Engineer: How does a small binder grip a largely helical surface where leucines and isoleucines lie among charged side chains? The target is an EAL domain-containing protein from Alphaproteobacteria.

Target sequence: MTACESCRDGTAFDLPFSMAFQPIVDVRTSAVFGYEALVRGTDGAGAATVMAGINTQNRYAFDQNCRVKAIELAASLLPEASTAKLSINFMPNAVYEPRACIRLTLKTAERVGFPLNRILFEFTENERIDTDHLLNILKTYRSIGFKTAIDDFGAGHAGLTLLAKFQPDIVKLDMELVRGIDQDRAKRIVLRHTLAMLTEFGILPLCEGVETKEELDVLKDMGVPYIQGYLLARPAFERFDQPDLALLS

Starting 68-residue minibinder: MSKNGVTKLPDPERPGKYTMEFEGVEDEEDLEFLRLLKEIFKERQGEPEPFTEEEIEFLVEYMMFVAA

The two are predicted to dock like this:
Amino acid sequence: MTACESCRDGTAFDLPFSMAFQPIVDVRTSAVFGYEALVRGTDGAGAATVMAGINTQNRYAFDQNCRVKAIELAASLLPEASTAKLSINFMPNAVYEPRACIRLTLKTAERVGFPLNRILFEFTENERIDTDHLLNILKTYRSIGFKTAIDDFGAGHAGLTLLAKFQPDIVKLDMELVRGIDQDRAKRIVLRHTLAMLTEFGILPLCEGVETKEELDVLKDMGVPYIQGYLLARPAFERFDQPDLALLS
Amino acid sequence: MSKNGVTKLPDPERPGKYTMEFEGVEDEEDLEFLRLLKEIFKERQGEPEPFTEEEIEFLVEYMMFVAA
């Protein structure tokens, strides 16, 4: 028997799904940084519909097939000259042995010619994951050349402890911190000090959930380099849409 | 020097860089995957971001894992 039984259950995943893509914008260059791949039903149904069919028996296969689908669509649909990153959410609890579990991902990227350093893996830390296991995953991914992001920073537990042990390339700041920040002094104080900490680590902040010009202007004035939200573009089913870059002026 | 048929050597074509060699791997799919990992190891060394000794060791150990 091999080291990872669940990893070998990478047989066909029967629940149909696809991806929508949402732009992440680089404020400093007024250009697309990359796209986040977001799960959808094949008819465009939202992620909750797809996730209703996911359980402990199929979550590994689902996680693997999400990576494959996102990479295949990006290679097929992005212009050949594009340098955009592809951000893929992964489930740390679905990764039992990271060296065995990424074999399909690496073979897919090689097959379609998608550079590994344009792949950004995002995850949310929760209090139930073994920290040593998570660190093993992240170090493996970095050694391969993948980029990494912590999602929902500040909304969960123990995020500061993880940052002391592992510095990702990007930290995604939760939309609850961003929502109404133009009218909320406490949120601006929190953001200012978070940005200072991330700058000292050499970590790039990304603010998600930007919905108004007023929010955008505050984030620009505070020096946030990456943003995403409905103001700029909604997720687009199986498309890599151009965001409204005129709003950055 | 070699562990599980995997050897890290100075790269004769790129001073200051390393290459990997394999021996004793009989499974053809594993051998093809090791060739892919060798190319990844090569490309990682050419990137502007630092390829740390810890990261080098992780990737070497990954190749040993595949070769075992």

Analyst: It has to cover nonpolar carbon while leaving charges paired or solvated. All structures and binding outcomes here are predictions, untested by experiment. Each variant is compared with the template, the best design so far.

Engineer: Characterise p.Glu39Lys, at a position in the binder's first helix with no stable target contact.

Analyst: Predicted binding improves, and this becomes the template. Lys39 rests against target Glu110 in a salt bridge, so the charge reversal probably supplies a missing attraction.

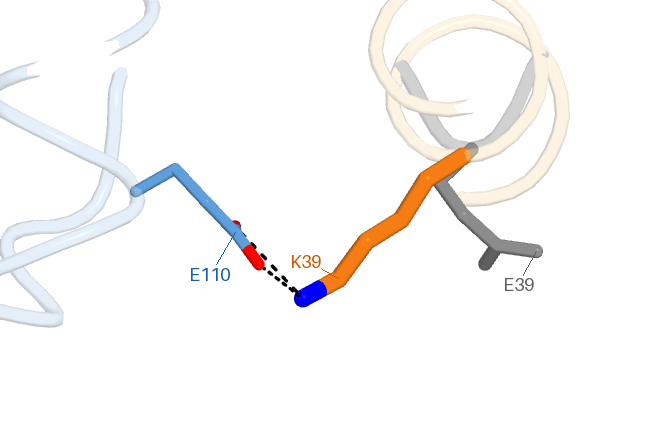
Binder mutation p.Glu39Lys, old side chain gray and new orange, with target Glu110 in blue. Only one of the repeated predictions is pictured each time, with dashes for its possible hydrogen bonds; some don't hold up in repeat predictions, and the text doesn't count them.

Engineer: Binder Leu36 lies against target Leu106, Lys107 and Glu110. Does p.Leu36His weaken the interaction?

Analyst: Yes, greatly, in the prediction. No reliable bound arrangement emerges. A polar imidazole is probably a poor cover for the target's leucine.

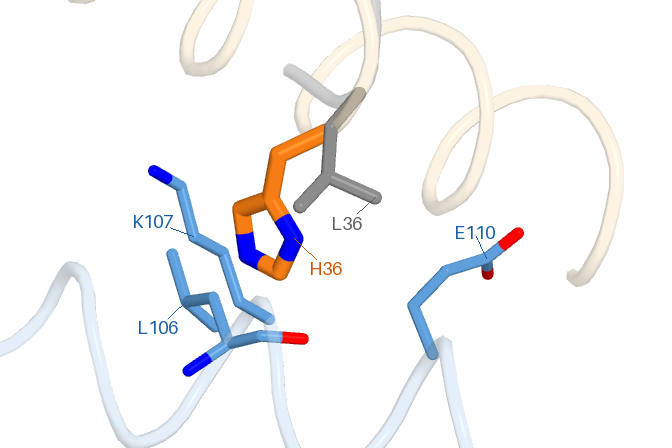
p.Leu36His overlaid on the template's pose, with target Leu106, Lys107 and Glu110.

Engineer: Binder Ile40 touches target Leu106 and Leu116. Binder Arg44 hydrogen-bonds to the target backbone at Arg142 and Ser143 and touches Ile144 and Gly145. Worse or better with p.Ile40Phe plus p.Arg44Tyr?

Analyst: Much worse, most likely. The binder cannot be placed with confidence. Crowding and lost hydrogen bonds are both plausible, but their effects cannot be separated.

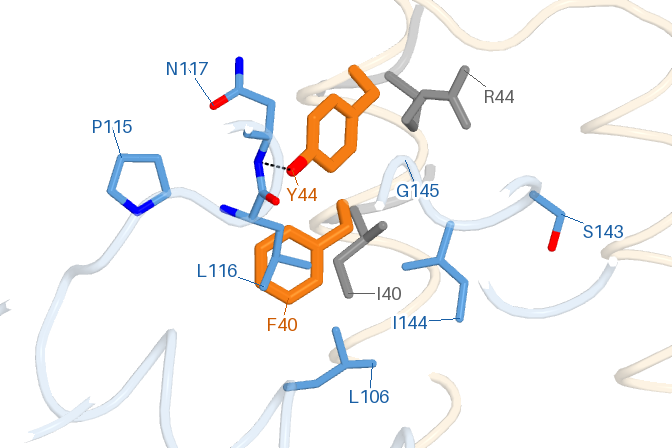
p.Ile40Phe and p.Arg44Tyr, with target Leu106, Leu116, Ser143, Ile144 and Gly145.

Engineer: In the binder's second helix, Tyr62 contacts target Arg99 and Ile102 and hydrogen-bonds to the Arg99 backbone. Does p.Tyr62Glu bind more tightly or more loosely than the template?

Analyst: Far more loosely, as modelled, with no dependable pose. Replacing a ring with a carboxylate beside isoleucine probably sacrifices packing and partly buries a charge.

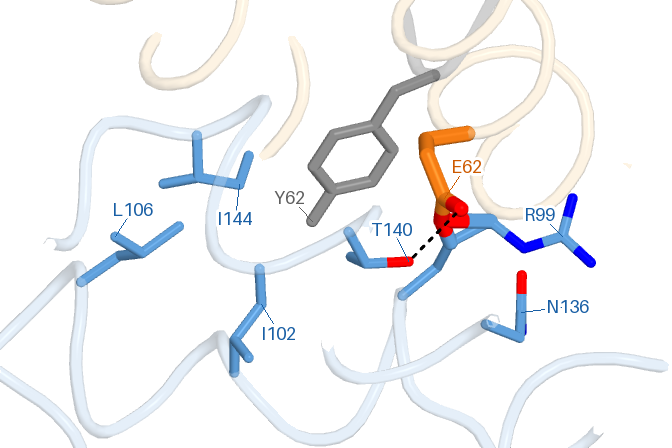
p.Tyr62Glu, with target Arg99, Ile102, Thr140 and Ile144.

Engineer: Back to the leucine on target Leu106, Lys107 and Glu110: tighter or looser after p.Leu36Asn?

Analyst: Much looser, by prediction, and the placement is uncertain. Asparagine is near leucine in size, so this and histidine together suggest that nonpolar character matters here.

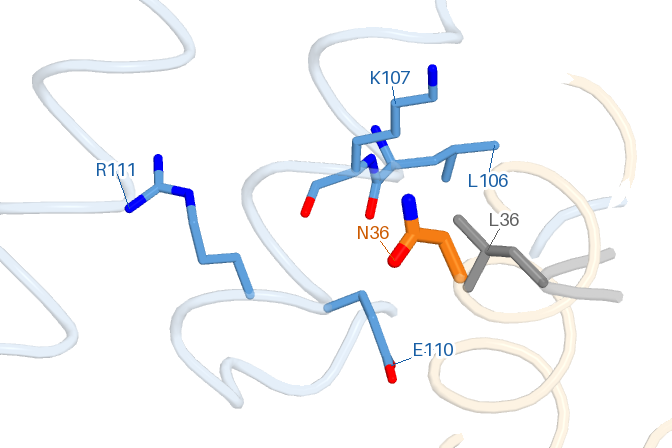
p.Leu36Asn overlaid on the template's pose, with target Leu106, Lys107, Glu110 and Arg111.

Engineer: Asp30, in the binder's first helix, forms a salt bridge with target Arg103. With p.Asp30Gly, is binding tightened or loosened?

Analyst: Greatly loosened, by the look of the model. Glycine only grazes Arg103, and a new bridge from binder Glu29 to target Lys107 does not compensate. Besides losing the charge, glycine may destabilise the helix.

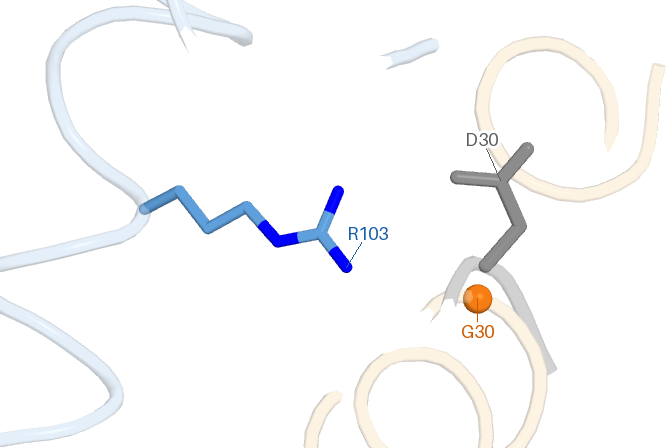
p.Asp30Gly, with target Arg103.

Engineer: Characterise p.Glu47Lys, in a binder loop where the glutamate hydrogen-bonds to target Asn117.

Analyst: Predicted binding is severely impaired. Lys47 finds no lasting partner, and binder Arg44 loses its packing against target Ile144 and Gly145, although binder Asp30 gains a bridge to target Arg8. The reversal may unsettle the neighbouring interface.

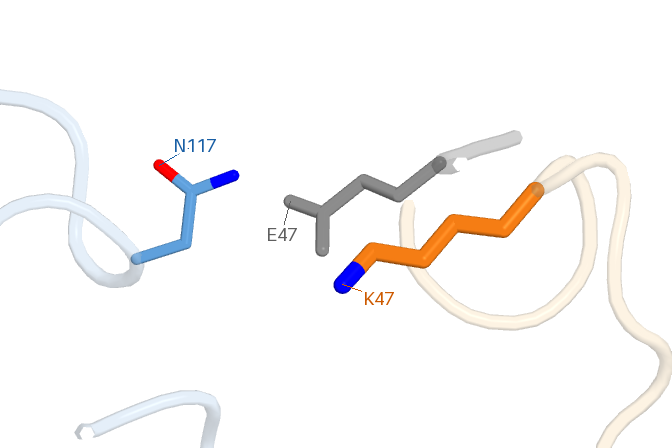
p.Glu47Lys, with target Asn117.

Engineer: In the binder's second helix, Phe58 covers target Lys139, Thr140 and Ser143, while Val66 brushes target Arg103. Does p.Phe58Asp with p.Val66Asp weaken the interaction?

Analyst: Yes, the computed interaction weakens sharply, leaving no trustworthy pose. Two aspartates may cost both packing and helix stability, but this variant isolates neither mutation.

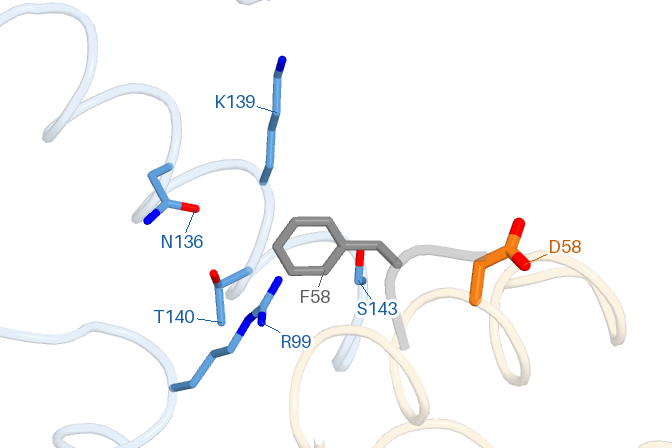
p.Phe58Asp overlaid on the template's pose, with target Lys139, Thr140 and Ser143.

Engineer: Worse or better with p.Arg44Gln, replacing the first-helix arginine that lies along target residues Arg142 to Gly145?

Analyst: Far worse is the prediction, with the docking unresolved. Glutamine is shorter and neutral, and probably cannot reproduce arginine's hydrogen bonds to two backbone carbonyls.

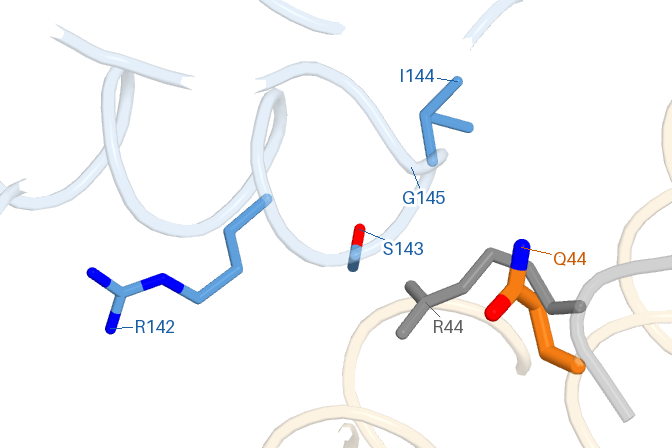
p.Arg44Gln, with target Arg142, Ser143, Ile144 and Gly145.

Engineer: p.Tyr62Leu replaces the tyrosine on target Arg99 and Ile102. Does it bind more tightly or more loosely?

Analyst: Much more loosely, as computed. Leu62 touches target Arg99 and Ile144 but lacks the Ile102 contact and the hydrogen bond. Binder Phe65 gains target Glu97, while binder Glu47 releases target Asn117. Hydrophobicity alone seems insufficient.

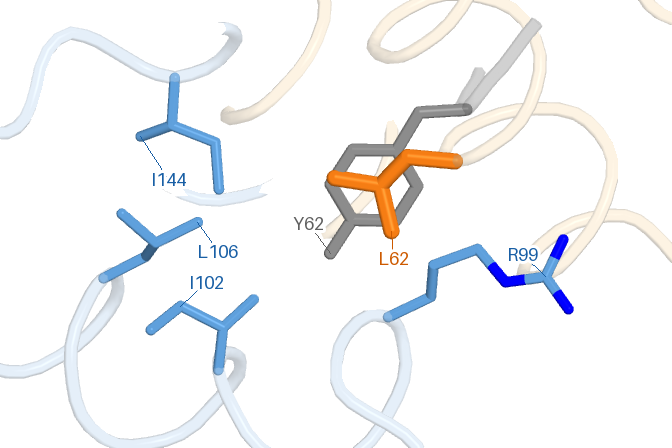
p.Tyr62Leu, with target Arg99, Ile102, Leu106 and Ile144.

Engineer: Tighter or looser after p.Tyr62Phe, at the same tyrosine with its hydrogen bond to target Arg99?

Analyst: Tighter in the prediction, and Phe62 joins Lys39 in the template. The ring keeps target Arg99 and Ile102 and adds Thr140 and Ile144, while binder Phe65 reaches target Glu97. The hydroxyl is dispensable, and the ring probably settles better without it.

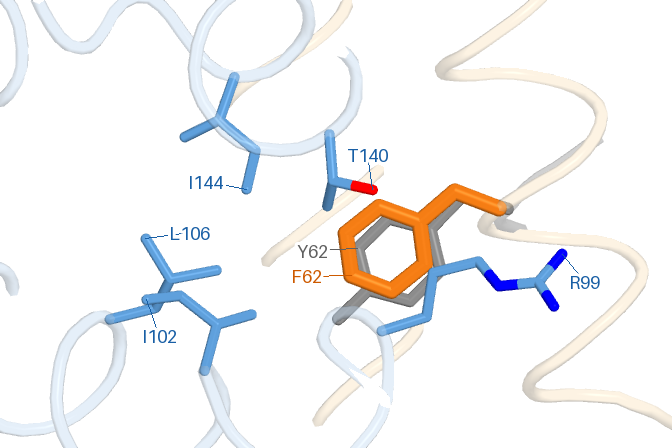
p.Tyr62Phe, with target Arg99, Ile102, Thr140 and Ile144.

Engineer: Binder Phe58 still covers target Lys139, Thr140 and Ser143, and binder Leu59 touches that serine. With p.Phe58Asp and p.Leu59Val, is binding tightened or loosened?

Analyst: Seemingly neither, as modelled, so the template stays. Asp58 forms a salt bridge with Lys139, perhaps offsetting lost packing, and Val59 keeps Ser143. Binder Glu47 touches target Asn117, while binder Glu49 nears the like-charged target Asp169. This casts suspicion on p.Val66Asp in the earlier pair, though the backgrounds differ.

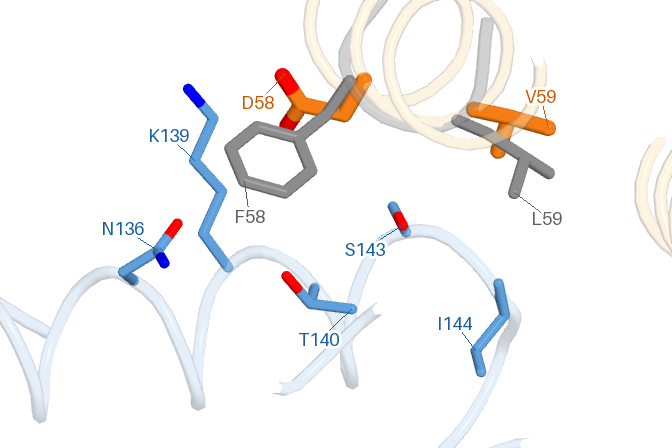
p.Phe58Asp and p.Leu59Val, with target Lys139, Thr140 and Ser143.

Engineer: Characterise p.Phe65Thr, late in the second helix, where the ring lies against target Glu97 and Arg99.

Analyst: Predicted binding is heavily impaired, with no convincing complex. Short, branched threonine may fail to reach Arg99, and it suits helices poorly.

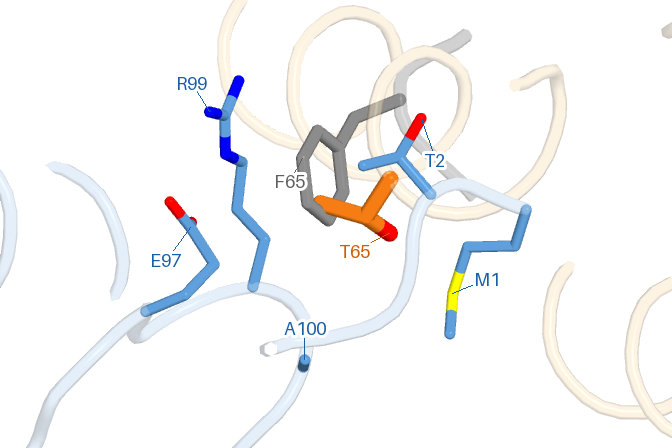
p.Phe65Thr overlaid on the template's pose, with target Glu97, Arg99 and Ala100.

Engineer: Binder Arg44 holds the target backbone at Arg142 and Ser143, and the binder's terminal Ala68 shares a backbone hydrogen bond with target Met1. Does p.Arg44Ser with p.Ala68Leu weaken the interaction?

Analyst: Yes, it is expected to weaken greatly, and the pose is undetermined. Losing arginine's reach would fit the glutamine result, though Leu68 may contribute.

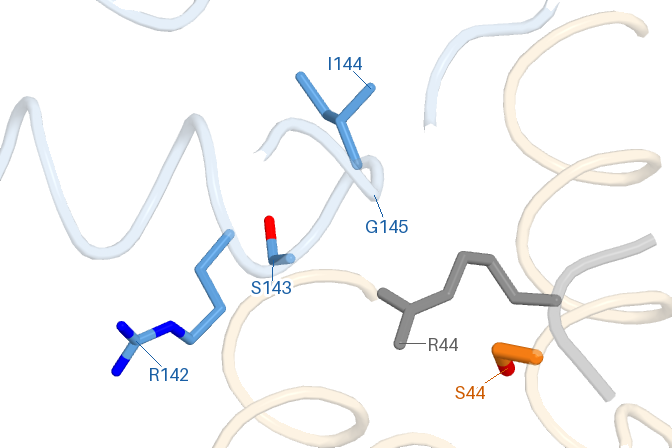
p.Arg44Ser, with target Arg142, Ser143, Ile144 and Gly145.

Engineer: Phe33, in the binder's first helix, contacts target Arg103 and Leu106, and binder Phe65 contacts target Glu97 and Arg99. Worse or better with p.Phe33Gln plus p.Phe65Glu?

Analyst: Worse, the prediction says. Gln33 retains only Arg103, and binder Leu59 leaves target Ser143. Binder Glu65 and Glu61 both form salt bridges with Arg99, which may only partly repay the lost aromatic packing.

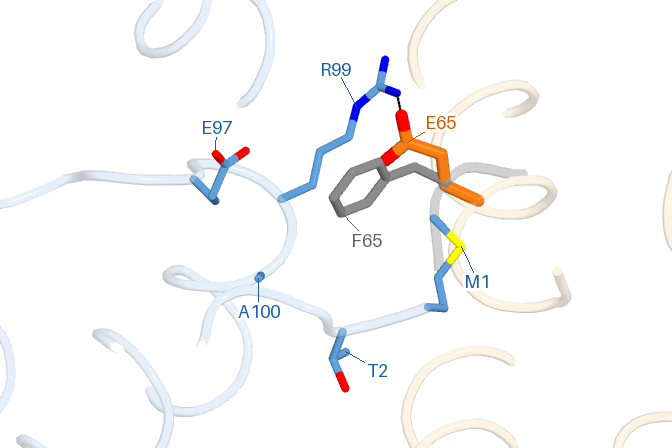
p.Phe65Glu, with target Glu97, Arg99 and Ala100.

Engineer: Glu54, in the binder's second helix, just skims target Lys139, and binder Ala68 bonds to the backbone of target Met1. Does p.Glu54Thr with p.Ala68Tyr bind more tightly or more loosely?

Analyst: Far more loosely, as predicted. Neither new residue keeps a stable target contact, while binder Phe65 gains target Ala100. The contacts do not readily explain so large a drop.

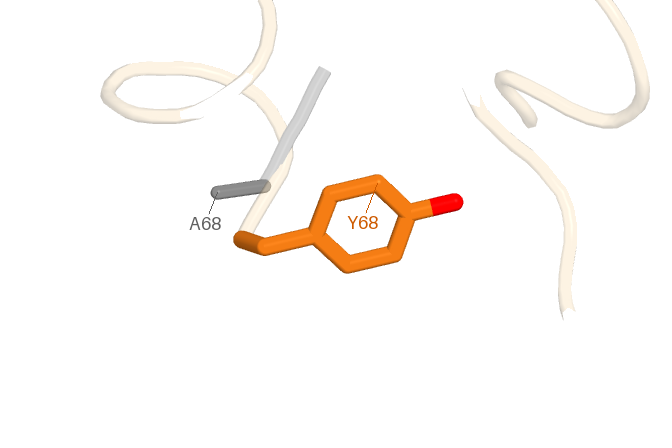
p.Ala68Tyr, with the old binder overlaid on the new pose and no target residue near enough to draw.

Engineer: Met20, in a binder strand, has no persistent target contact, while binder Phe58 sits on target Lys139, Thr140 and Ser143. Tighter or looser after p.Met20Val with p.Phe58Lys?

Analyst: Tighter, as computed, and both enter the template. Val20 has no stable target contact either. Lys58 keeps all three contacts and hydrogen-bonds to target Asn136. Binder Glu29 bridges to target Arg103, and binder Phe33 trades target Leu106 for Arg99 and Ile102. Binder Lys39 and Phe65 lose their packing on target Glu110 and Glu97, respectively. Lysine's carbon chain plausibly replaces the ring while adding a polar tip, but neither mutation can be credited alone.

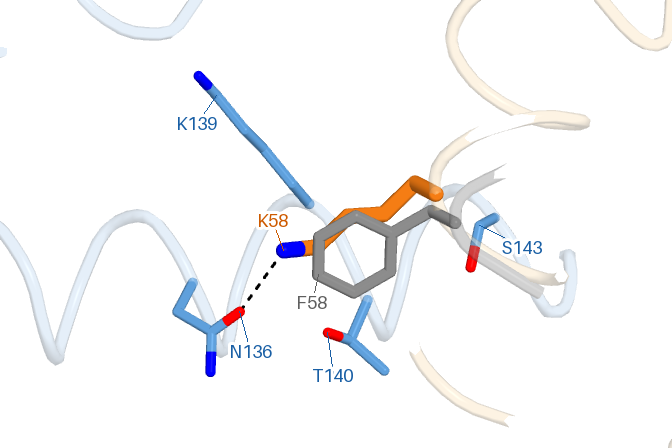
p.Phe58Lys, with target Asn136, Lys139, Thr140 and Ser143.

Engineer: Which design is best overall?

Analyst: The one carrying p.Met20Val, p.Glu39Lys, p.Phe58Lys and p.Tyr62Phe. Its interface is confidently predicted, and it ranks far above the start.

Final sequence: MSKNGVTKLPDPERPGKYTVEFEGVEDEEDLEFLRLLKKIFKERQGEPEPFTEEEIEKLVEFMMFVAA

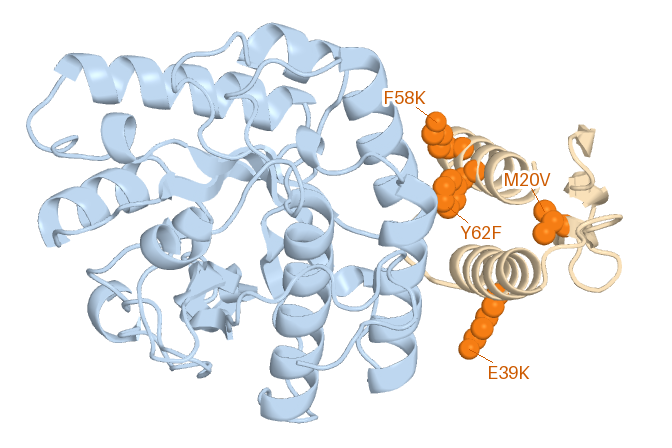
The final complex, target pale blue and binder pale orange, with side chains that differ from the start as orange spheres.

Engineer: What does this target want from a binder?

Analyst: The predictions favor a nonpolar core: binder Leu36 and Ile40 on target Leu106, binder Phe33 beside target Ile102, and a plain aromatic ring at binder position 62 reaching target Ile102 and Ile144. Around it they favor binder Arg44 on the target backbone, acidic binder residues 29 and 30 near target Arg103 and Arg99, binder Lys39 opposite target Glu110, and binder Glu49 opposite target Lys147. Position 58 appears more permissive, with lysine in the best design.

They disfavor polar replacements for Leu36, losing Arg44 or the ring at 62, glycine at 30, lysine at 47 and threonine at 65. Added salt bridges look most useful when the core packing is preserved.